Side-chain changes in an antibody Fv designed against a HigB family toxin

The starting design was an antibody Fv that engaged a bacterial HigB family toxin, from a type II toxin-antitoxin system, through two loops of each chain. All structures and binding outcomes here came from computational prediction, and none was measured experimentally.

Target: MRVIAKKILRDFWESHADCEQQLKAWFQEANKAEWKNPNEIKQEYPSASILNGNRIVFNIKGNNYRLIVKINYDYQMIWIRFIGTHSEYDKINATEI

Starting design: VH: QVQLVQSGAEVKKPGSSVKVSCKASGGSFSKLLLSWVRQAPGQGLEWMGWIIPYDGVTNYAQKFQGRVIITADESSNTAYMELNSLKSEDTAVYYCAKDAVDDYLYADPSDLGGFDIWGQGTMVTVSS VL: DIVLTQTPLSLPVSLGDQASISCRSSQSLLTSEGITSLHWYLQKPGQSPKLLIYKVSNRASGVPDRFSGSGSGTDFTLKISRVEAEDLGVYFCSQLWKGLRTTFGAGTKLELK

The two are predicted to dock like this:
């Protein structure tokens, strides 16, 4: 799927080096994937949370980081809505971001 | 308001390359979805591909895959379309156009629109 | 790729006539979220295309209300309730789908009888 945009992830791991390898791995997998529904994502990422509004929350580096994406399955596009620490994630509304 | 201004007309020989520029003003260039569309004389519109300048991600029409290169320079707010191995059939007006969504980094897929702003067009003539 | 078929290719009119232009898609353009990215453009002679209607029925900024779009699934229509001289030109429908890839119809030339 097309991920919009890799640079958002790169800017984050350049200031949070401990998540670099897992964010790169996530990007490579998402860019290669042809996910058709949230259940296919949950099968590959069992710890992911499925939210309303076609949003998925991924856990990166265990529970240290949260990645929120919005997915359009018909267009095969993924938008990065949030990448941050657990504490930063607790301050936002994941369904509205 | 975003405005798109393109480079001037070009005359090229078969087998050469052309690089057309599209300078954007009045918006956040890096966050735009910019497309290139061409029109041969007396013919319809043909989409060539798009770029999001923020990280240079592109998608090309299958017909142009391997011949077209779309790039962006954020420092000059300018996108480029390069078409290689030119043929007489490539004689056309080349347009840049932006999608109506002004921030593709945070686009809602429900807000995807048509091309609301177009460049003035660049005539490229390919003749022996 | 999704093919858009416009009919007619040429539409001769008198000023004040109603005009109707058809665009048919080779597949449904309705997404699972209920969105249809079908758009209409007018290109006047010597000019760049201009957006008239986006997402089937929404008029772009500054477009007169004599222009209306309708349709669903595979069949779409642009109507002009009373043609004015400034409406003459070529009308294109367009769509986008997977990977935000765009295709256009072949165009309909609206011209005076």
């Amino acid at each position: 799927m097309r991920v919009i945009a890799k640079k958002i992830l790169r800017d984050f791991w350049e200031s949070h080096a401990d998540c670099e390898q897992q964010l790169k791995a996530w990007f490579q997998e998402a860019n290669k994937a042809e996910w058709k529904n949230p259940n296919e994502i949950k099968q590959e990422y069992p710890s992911a949370s499925i939210l309303n509004g076609n949003r998925i929350v991924f856990n990166i580096k265990g529970n240290n980081y949260r990645l929120i994406v919005k997915i359009n399955y018909d267009y095969q596009m993924i938008w990065i809505r949030f990448i941050g620490t657990h504490s930063e994630y607790d301050k936002i509304n994941a369904t509205e971001i | 308001q975003v405005q798109l201004v393109q480079s001037g007309a070009e005359v090229k020989k078969p087998g050469s390359s052309v690089k057309v520029s599209c300078k954007a003003s009045g918006g956040s260039f890096s966050k735009l979805l910019l497309s290139w569309v061409r029109q041969a004389p007396g013919q319809g519109l043909e989409w060539m591909g798009w770029i999001i300048p923020y990280d240079g991600v592109t998608n090309y029409a299958q017909k142009f895959q391997g011949r077209v290169i779309i790039t962006a320079d954020e420092s000059s707010n300018t996108a480029y379309m390069e078409l290689n191995s030119l043929k007489s059939e490539d004689t056309a007006v080349y347009y840049c156009a932006k999608d109506a969504v002004d921030d593709y980094l945070y686009a809602d897929p429900s807000d995807l629109g048509g091309f609301d702003i177009w460049g003035q067009g660049t005539m490229v003539t390919v003749s022996s | 790729d999704i093919v858009l078929t416009q009919t007619p290719l040429s539409l001769p009119v008198s000023l004040g006539d109603q005009a109707s232009i058809s665009c048919r898609s080779s597949q449904s353009l309705l997404t699972s979220e209920g969105i249809t990215s079908l758009h209409w453009y007018l290109q006047k002679p010597g000019q760049s295309p201009k957006l008239l209607i986006y997402k089937v029925s929404n008029r772009a900024s500054g477009v007169p209300d004599r222009f209306s779009g309708s349709g669903s699934g595979t069949d779409f229509t642009l109507k002009i309730s009373r043609v004015e001289a400034e409406d003459l030109g070529v009308y294109f429908c367009s769509q986008l789908w997977k990977g935000l890839r765009t295709t256009f119809g072949a165009g309909t030339k609206l011209e005076l009888k």

H: and L: mark the binder's heavy and light chains, and unprefixed residues belong to the target. Numbering is sequential along each chain and follows no antibody scheme.

CDR-H2 covered the target's first strand and the adjacent helix, from Arg2 to Ile8. CDR-H3 made backbone hydrogen bonds to the strand residues Trp79 and Arg81, and a salt bridge from H:Asp108 to Lys70. CDR-L1 and CDR-L3 gathered around the loop bearing Asp74 and Tyr75. Each candidate was built from, and compared with, the best design so far, called the working design.

(1) L:Glu33Asp left the Fv a weaker predicted binder. In CDR-L1, the glutamate had hydrogen-bonded to Asn54 in a target loop. Aspartate kept the charge but, being a carbon shorter, only grazed Asn54 and Asn72, suggesting that reach mattered. The backbone bond between L:Gly99 and Tyr75 also disappeared, and although H:Tyr106 gained contact with Arg81, the change was dropped.

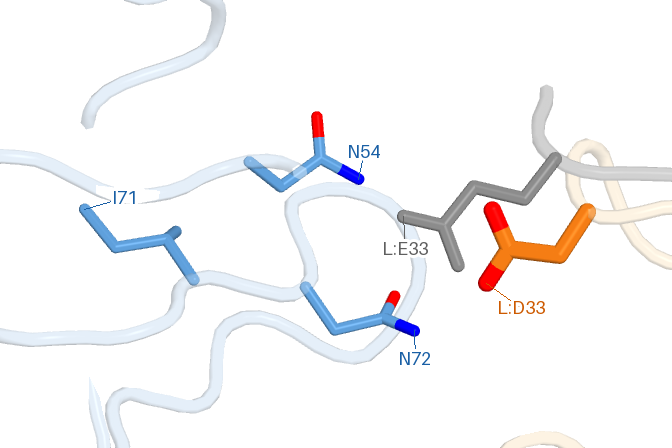
L:Glu33Asp near Asn54, Ile71 and Asn72, with the old side chain in gray, the new one in orange and target residues in blue. The close-ups each come from a single predicted structure, whose polar contacts are dashed; the description keeps to bonds found in a majority of the models.

(2) With L:Ser32Glu + L:Leu100Phe, the target was expected to be held more weakly. The serine had bonded to Asp74 through both backbone and side chain, whereas glutamate, perhaps repelled by that acid, merely brushed Asn54. In CDR-L3, phenylalanine lay against Tyr75 and Met77 as leucine had. The pose shifted, and H:Tyr104 lost its backbone bond to Trp79. The two effects could not be separated, and neither change was kept.

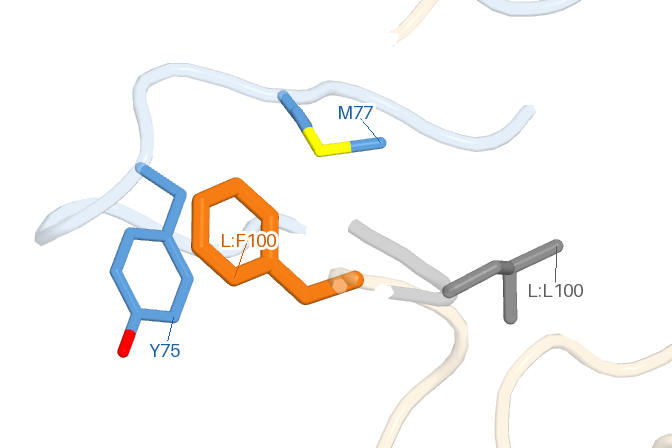
L:Leu100Phe beside Tyr75 and Met77, with the old binder superposed on the new pose.

(3) Much tighter binding was computed for H:Val57Asp. This CDR-H2 valine had scarcely reached Arg2, while aspartate formed a salt bridge with it, and the backbone of H:Thr58 gained a hydrogen bond to the same arginine. Giving the positive charge an acidic partner, in place of a nearly idle nonpolar group, probably explained the gain. This candidate became the working design.

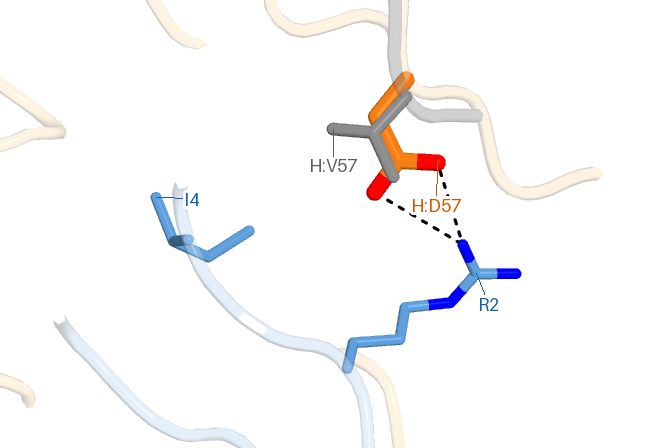
H:Val57Asp with Arg2 and Ile4.

(4) The L:Leu100Tyr variant was predicted to bind far less tightly than the working design. Leucine had rested on Tyr75 and Met77. Tyrosine kept those contacts, extended to Gln76 and bonded to the backbone of Tyr75 and Gln76, but H:Asn59 lost its hydrogen bond to Arg2. The richer local contacts did not explain the decline, though the larger ring may have disturbed the neighboring fit. Leucine was retained.

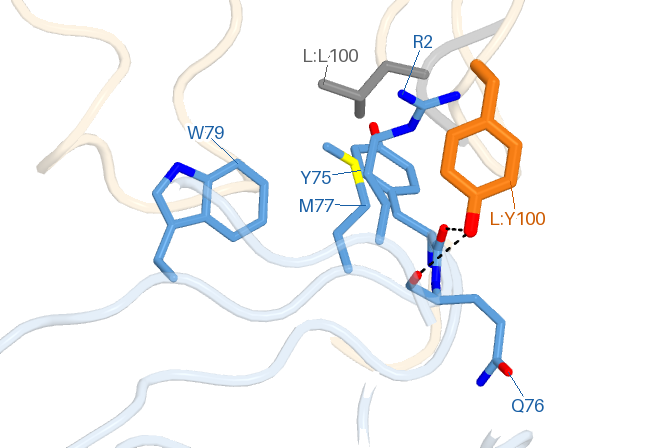
L:Leu100Tyr among Arg2, Tyr75, Gln76, Met77 and Trp79.

(5) H:Ala107Gly left the Fv about as good a binder in the prediction. This CDR-H3 residue bonded to Arg81 through its backbone, which glycine did equally well. Neither the missing methyl group nor a lost contact between H:Pro109 and Asn72 appeared to cost much. The working design kept alanine.

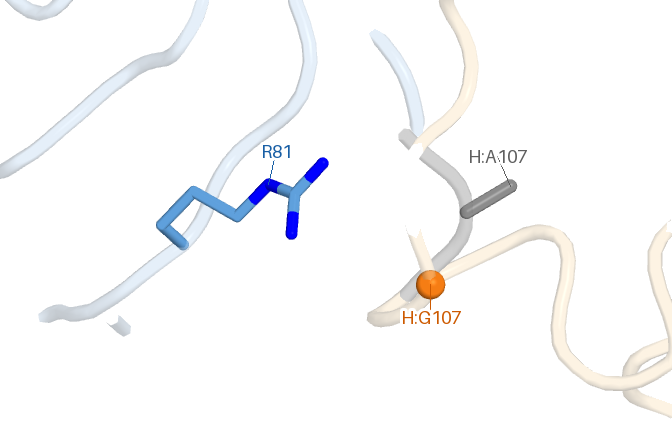
H:Ala107Gly next to Arg81.

(6) Had L:Ser37Phe been adopted, the modelled hold on the target would have been much weaker. The CDR-L1 serine had hydrogen-bonded to Tyr75. Phenylalanine, having no hydroxyl, could only press against that residue, and L:Trp97 lost contact with Asp74. A small polar side chain seemed to suit this position better than a bulky ring, and serine stayed.

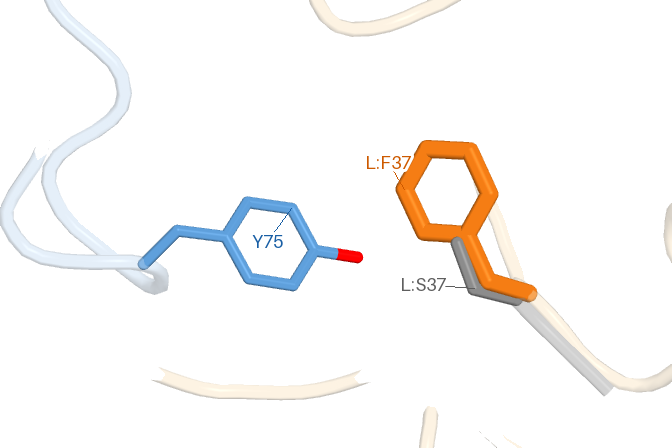
L:Ser37Phe beside Tyr75.

(7) For L:Leu100Val, the computation gave weaker binding. Valine made no lasting contact with the target, apparently being too short to reach Tyr75 and Met77 as leucine did. H:Thr58 and H:Asn59 also released Arg2, and new contacts from L:Lys98 to Asp74 and Tyr75 did not compensate. The change was discarded.

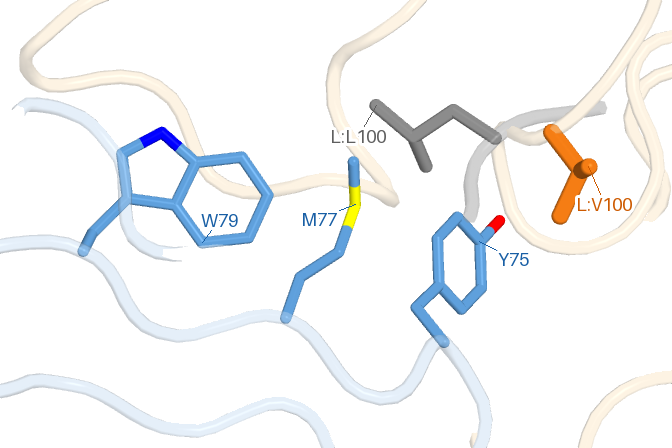
L:Leu100Val with Tyr75, Met77 and Trp79.

(8) The H:Asn59Trp variant bound less tightly in the model than the working design. In CDR-H2, asparagine had both lain against Arg2 and hydrogen-bonded to it. Tryptophan preserved only the packing, and H:Trp50 lost its own contact with the arginine. A compact hydrogen-bond acceptor probably served Arg2 better than extra aromatic surface, and asparagine remained.

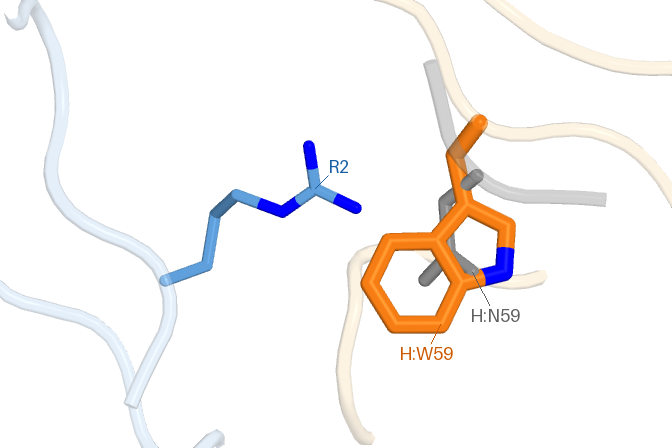
H:Asn59Trp against Arg2.

(9) L:Glu33Tyr + L:Leu100Ile made the Fv a far weaker predicted binder. In the working design, the glutamate hydrogen-bonded to Asn54 and Asn72. Tyrosine lay against them instead and bonded to the backbone of Tyr73. Isoleucine, branched near the backbone like valine, failed to maintain leucine's contacts with Tyr75 and Met77, and H:Asn59 again let go of Arg2. Either change could have contributed, and both were set aside.

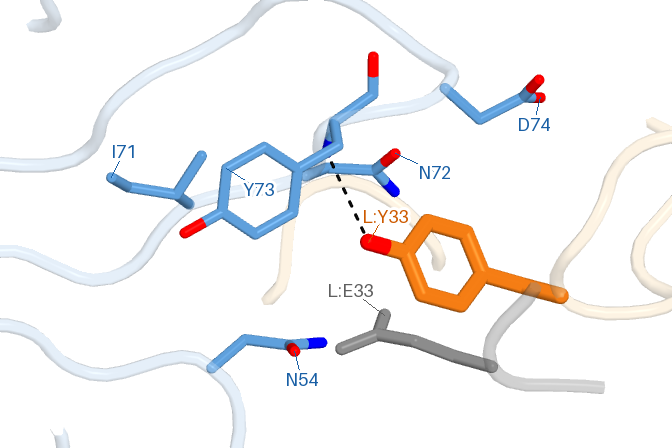
L:Glu33Tyr with Asn54, Ile71, Asn72, Tyr73 and Asp74.

(10) With H:Tyr104Phe, the target was expected to be held more tightly. Both rings sat against Ile4 and Trp79, and this CDR-H3 position kept its backbone bond to Trp79. The contacts offered no clear explanation, especially as H:Asp55 lost its bond to the Lys6 backbone. Possibly the hydroxyl had been unfavorable in these nonpolar surroundings. The change entered the working design.

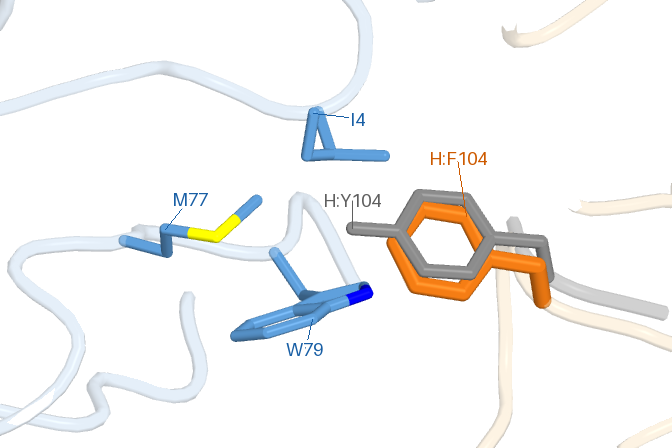
H:Tyr104Phe beside Ile4, Met77 and Trp79.

(11) Much weaker binding was computed for H:Leu105Asp + L:Trp97Leu. The CDR-H3 leucine had only skimmed Ile4, Ala5, Trp79 and Ile80, and aspartate stayed in slight contact with all but Ile80. In CDR-L3, the new leucine touched Tyr75 where tryptophan had touched Asp74, while L:Leu96 lost Tyr75. An unpaired charge beside a hydrophobic patch was a plausible cause, but it was not tested alone. Neither change was retained.

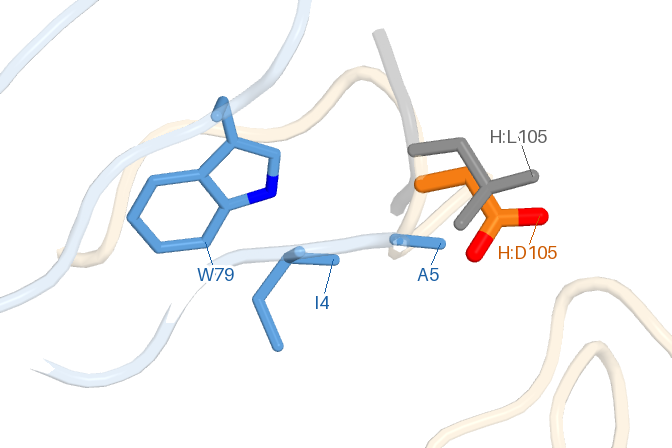
H:Leu105Asp near Ile4, Ala5 and Trp79.

(12) The H:Asp55Trp variant was predicted to bind far less tightly than the working design. The CDR-H2 aspartate had lain against Lys7 in the target helix. Tryptophan spread over Ile4, Ala5, Lys7 and Ile8, but H:Tyr54 lost Ala5 and Lys7. The large ring appeared to displace its neighbor, and it also removed a negative charge near the lysines. Aspartate was kept.

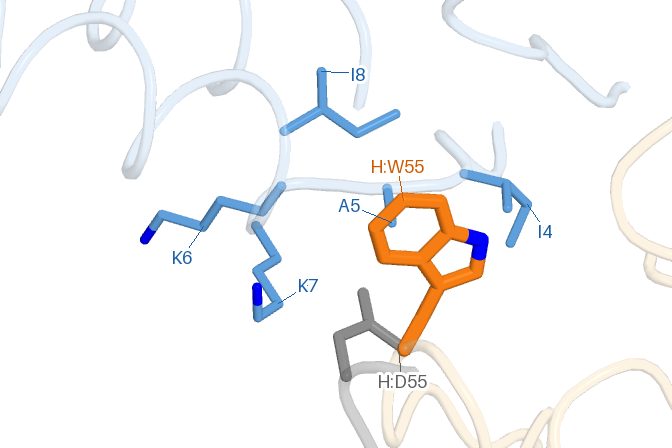
H:Asp55Trp with Ile4, Ala5, Lys6, Lys7 and Ile8.

(13) H:Phe104Ile + L:Trp97Lys left the Fv a roughly equal binder by prediction. Isoleucine gave up the ring's packing on Ile4 and Trp79 but preserved the backbone bond to Trp79. Lysine contacted Tyr75 in place of tryptophan's contact with Asp74, and H:Asp55 regained the Lys6 backbone. Neither aromatic ring seemed essential, although opposing effects could have cancelled. The working design was unchanged.

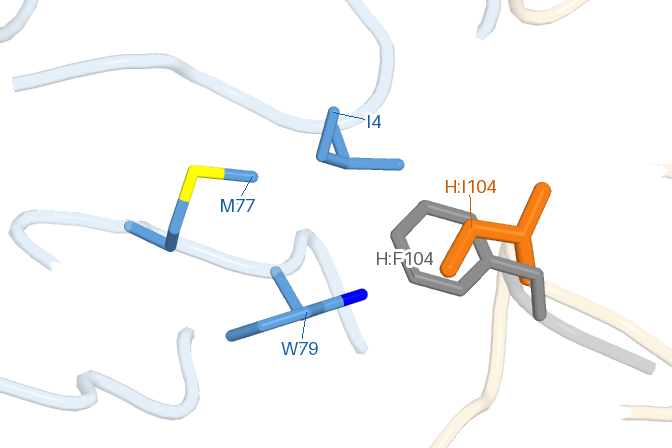
H:Phe104Ile near Ile4, Met77 and Trp79.

(14) On adoption of H:Pro109Gly + L:Lys98Val, the modelled hold on the target became tighter. The CDR-H3 proline had rested on Lys70, Asn72 and Trp79, whereas glycine came only lightly against Asn72, Tyr75 and Trp79. In CDR-L3, valine touched Gln76 as lysine had. Elsewhere, H:Tyr106 settled against Arg81 and Ile97, and H:Asp55 recovered its bond to the Lys6 backbone. Glycine may have let the loop reseat itself, but neither change could be credited alone. Both were carried forward.

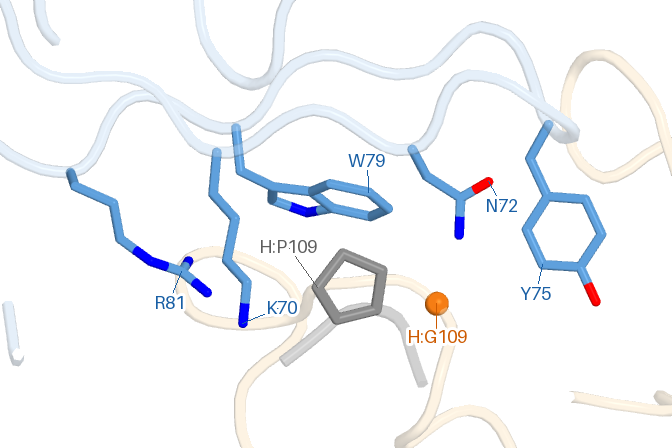
H:Pro109Gly among Lys70, Asn72, Tyr75, Trp79 and Arg81.

(15) For H:Phe104Val, computed binding was essentially unaltered. Like isoleucine, valine lost the packing on Ile4 and Trp79 and kept the backbone bond to Trp79. This suggested that the ring was dispensable, and that phenylalanine's earlier advantage over tyrosine came from shedding the hydroxyl. The working design retained phenylalanine.

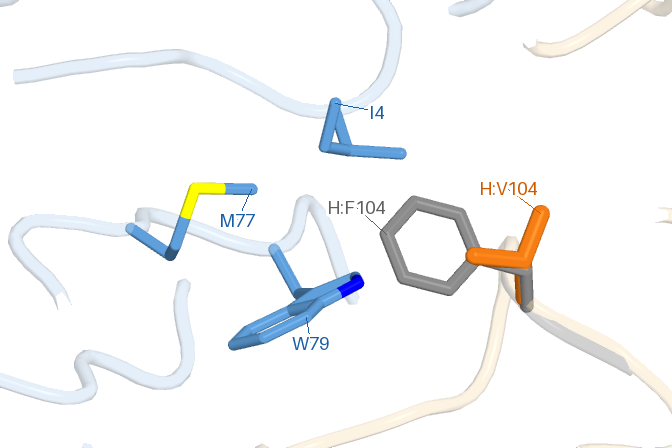
H:Phe104Val with Ile4, Met77 and Trp79.

The best design overall was candidate 14, carrying H:Val57Asp + H:Tyr104Phe + H:Pro109Gly + L:Lys98Val. It was predicted to bind far more tightly than the starting design, and its interface was modelled with confidence.

Final design: VH: QVQLVQSGAEVKKPGSSVKVSCKASGGSFSKLLLSWVRQAPGQGLEWMGWIIPYDGDTNYAQKFQGRVIITADESSNTAYMELNSLKSEDTAVYYCAKDAVDDFLYADGSDLGGFDIWGQGTMVTVSS VL: DIVLTQTPLSLPVSLGDQASISCRSSQSLLTSEGITSLHWYLQKPGQSPKLLIYKVSNRASGVPDRFSGSGSGTDFTLKISRVEAEDLGVYFCSQLWVGLRTTFGAGTKLELK

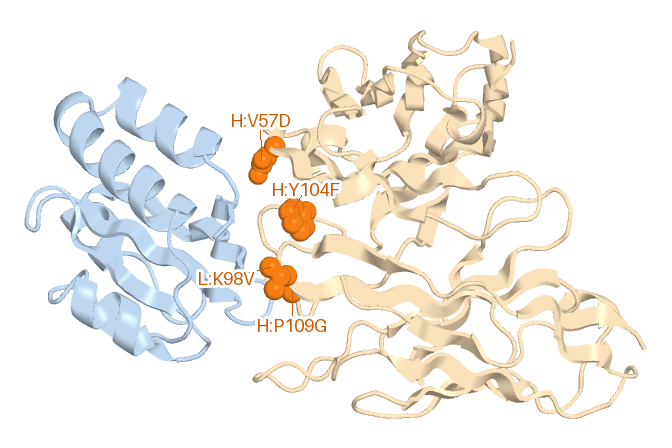
The whole final complex, with the target in pale blue, the binder in pale orange and side chains differing from the start as orange spheres.

Against this target, the predictions favored an acid at H:57 to pair with Arg2, supported by the amide of H:Asn59, and a small acidic residue at H:55 to leave H:Tyr54 room on the helix. Along Trp79 and Arg81, CDR-H3 appeared to rely largely on its backbone. H:104 did best with a nonpolar side chain, large or small, and H:107 accepted alanine or glycine. The H:Asp108 salt bridge to Lys70 persisted in the final design, and glycine at H:109 was favored together with valine at L:98.

Around Asp74 and Tyr75, the predictions preferred the original light-chain residues: serine at L:32 and L:37 for hydrogen bonding, glutamate at L:33 to reach Asn54, and leucine at L:100 against Tyr75 and Met77. They disfavored bulky aromatics at H:55, H:59, L:37 and L:100, and shorter side chains at L:33 and L:100. Less certainly, since these were tried only in pairs, they argued against placing an acid at L:32, beside Asp74, or at H:105, beside the hydrophobic patch of Ile4 and Trp79.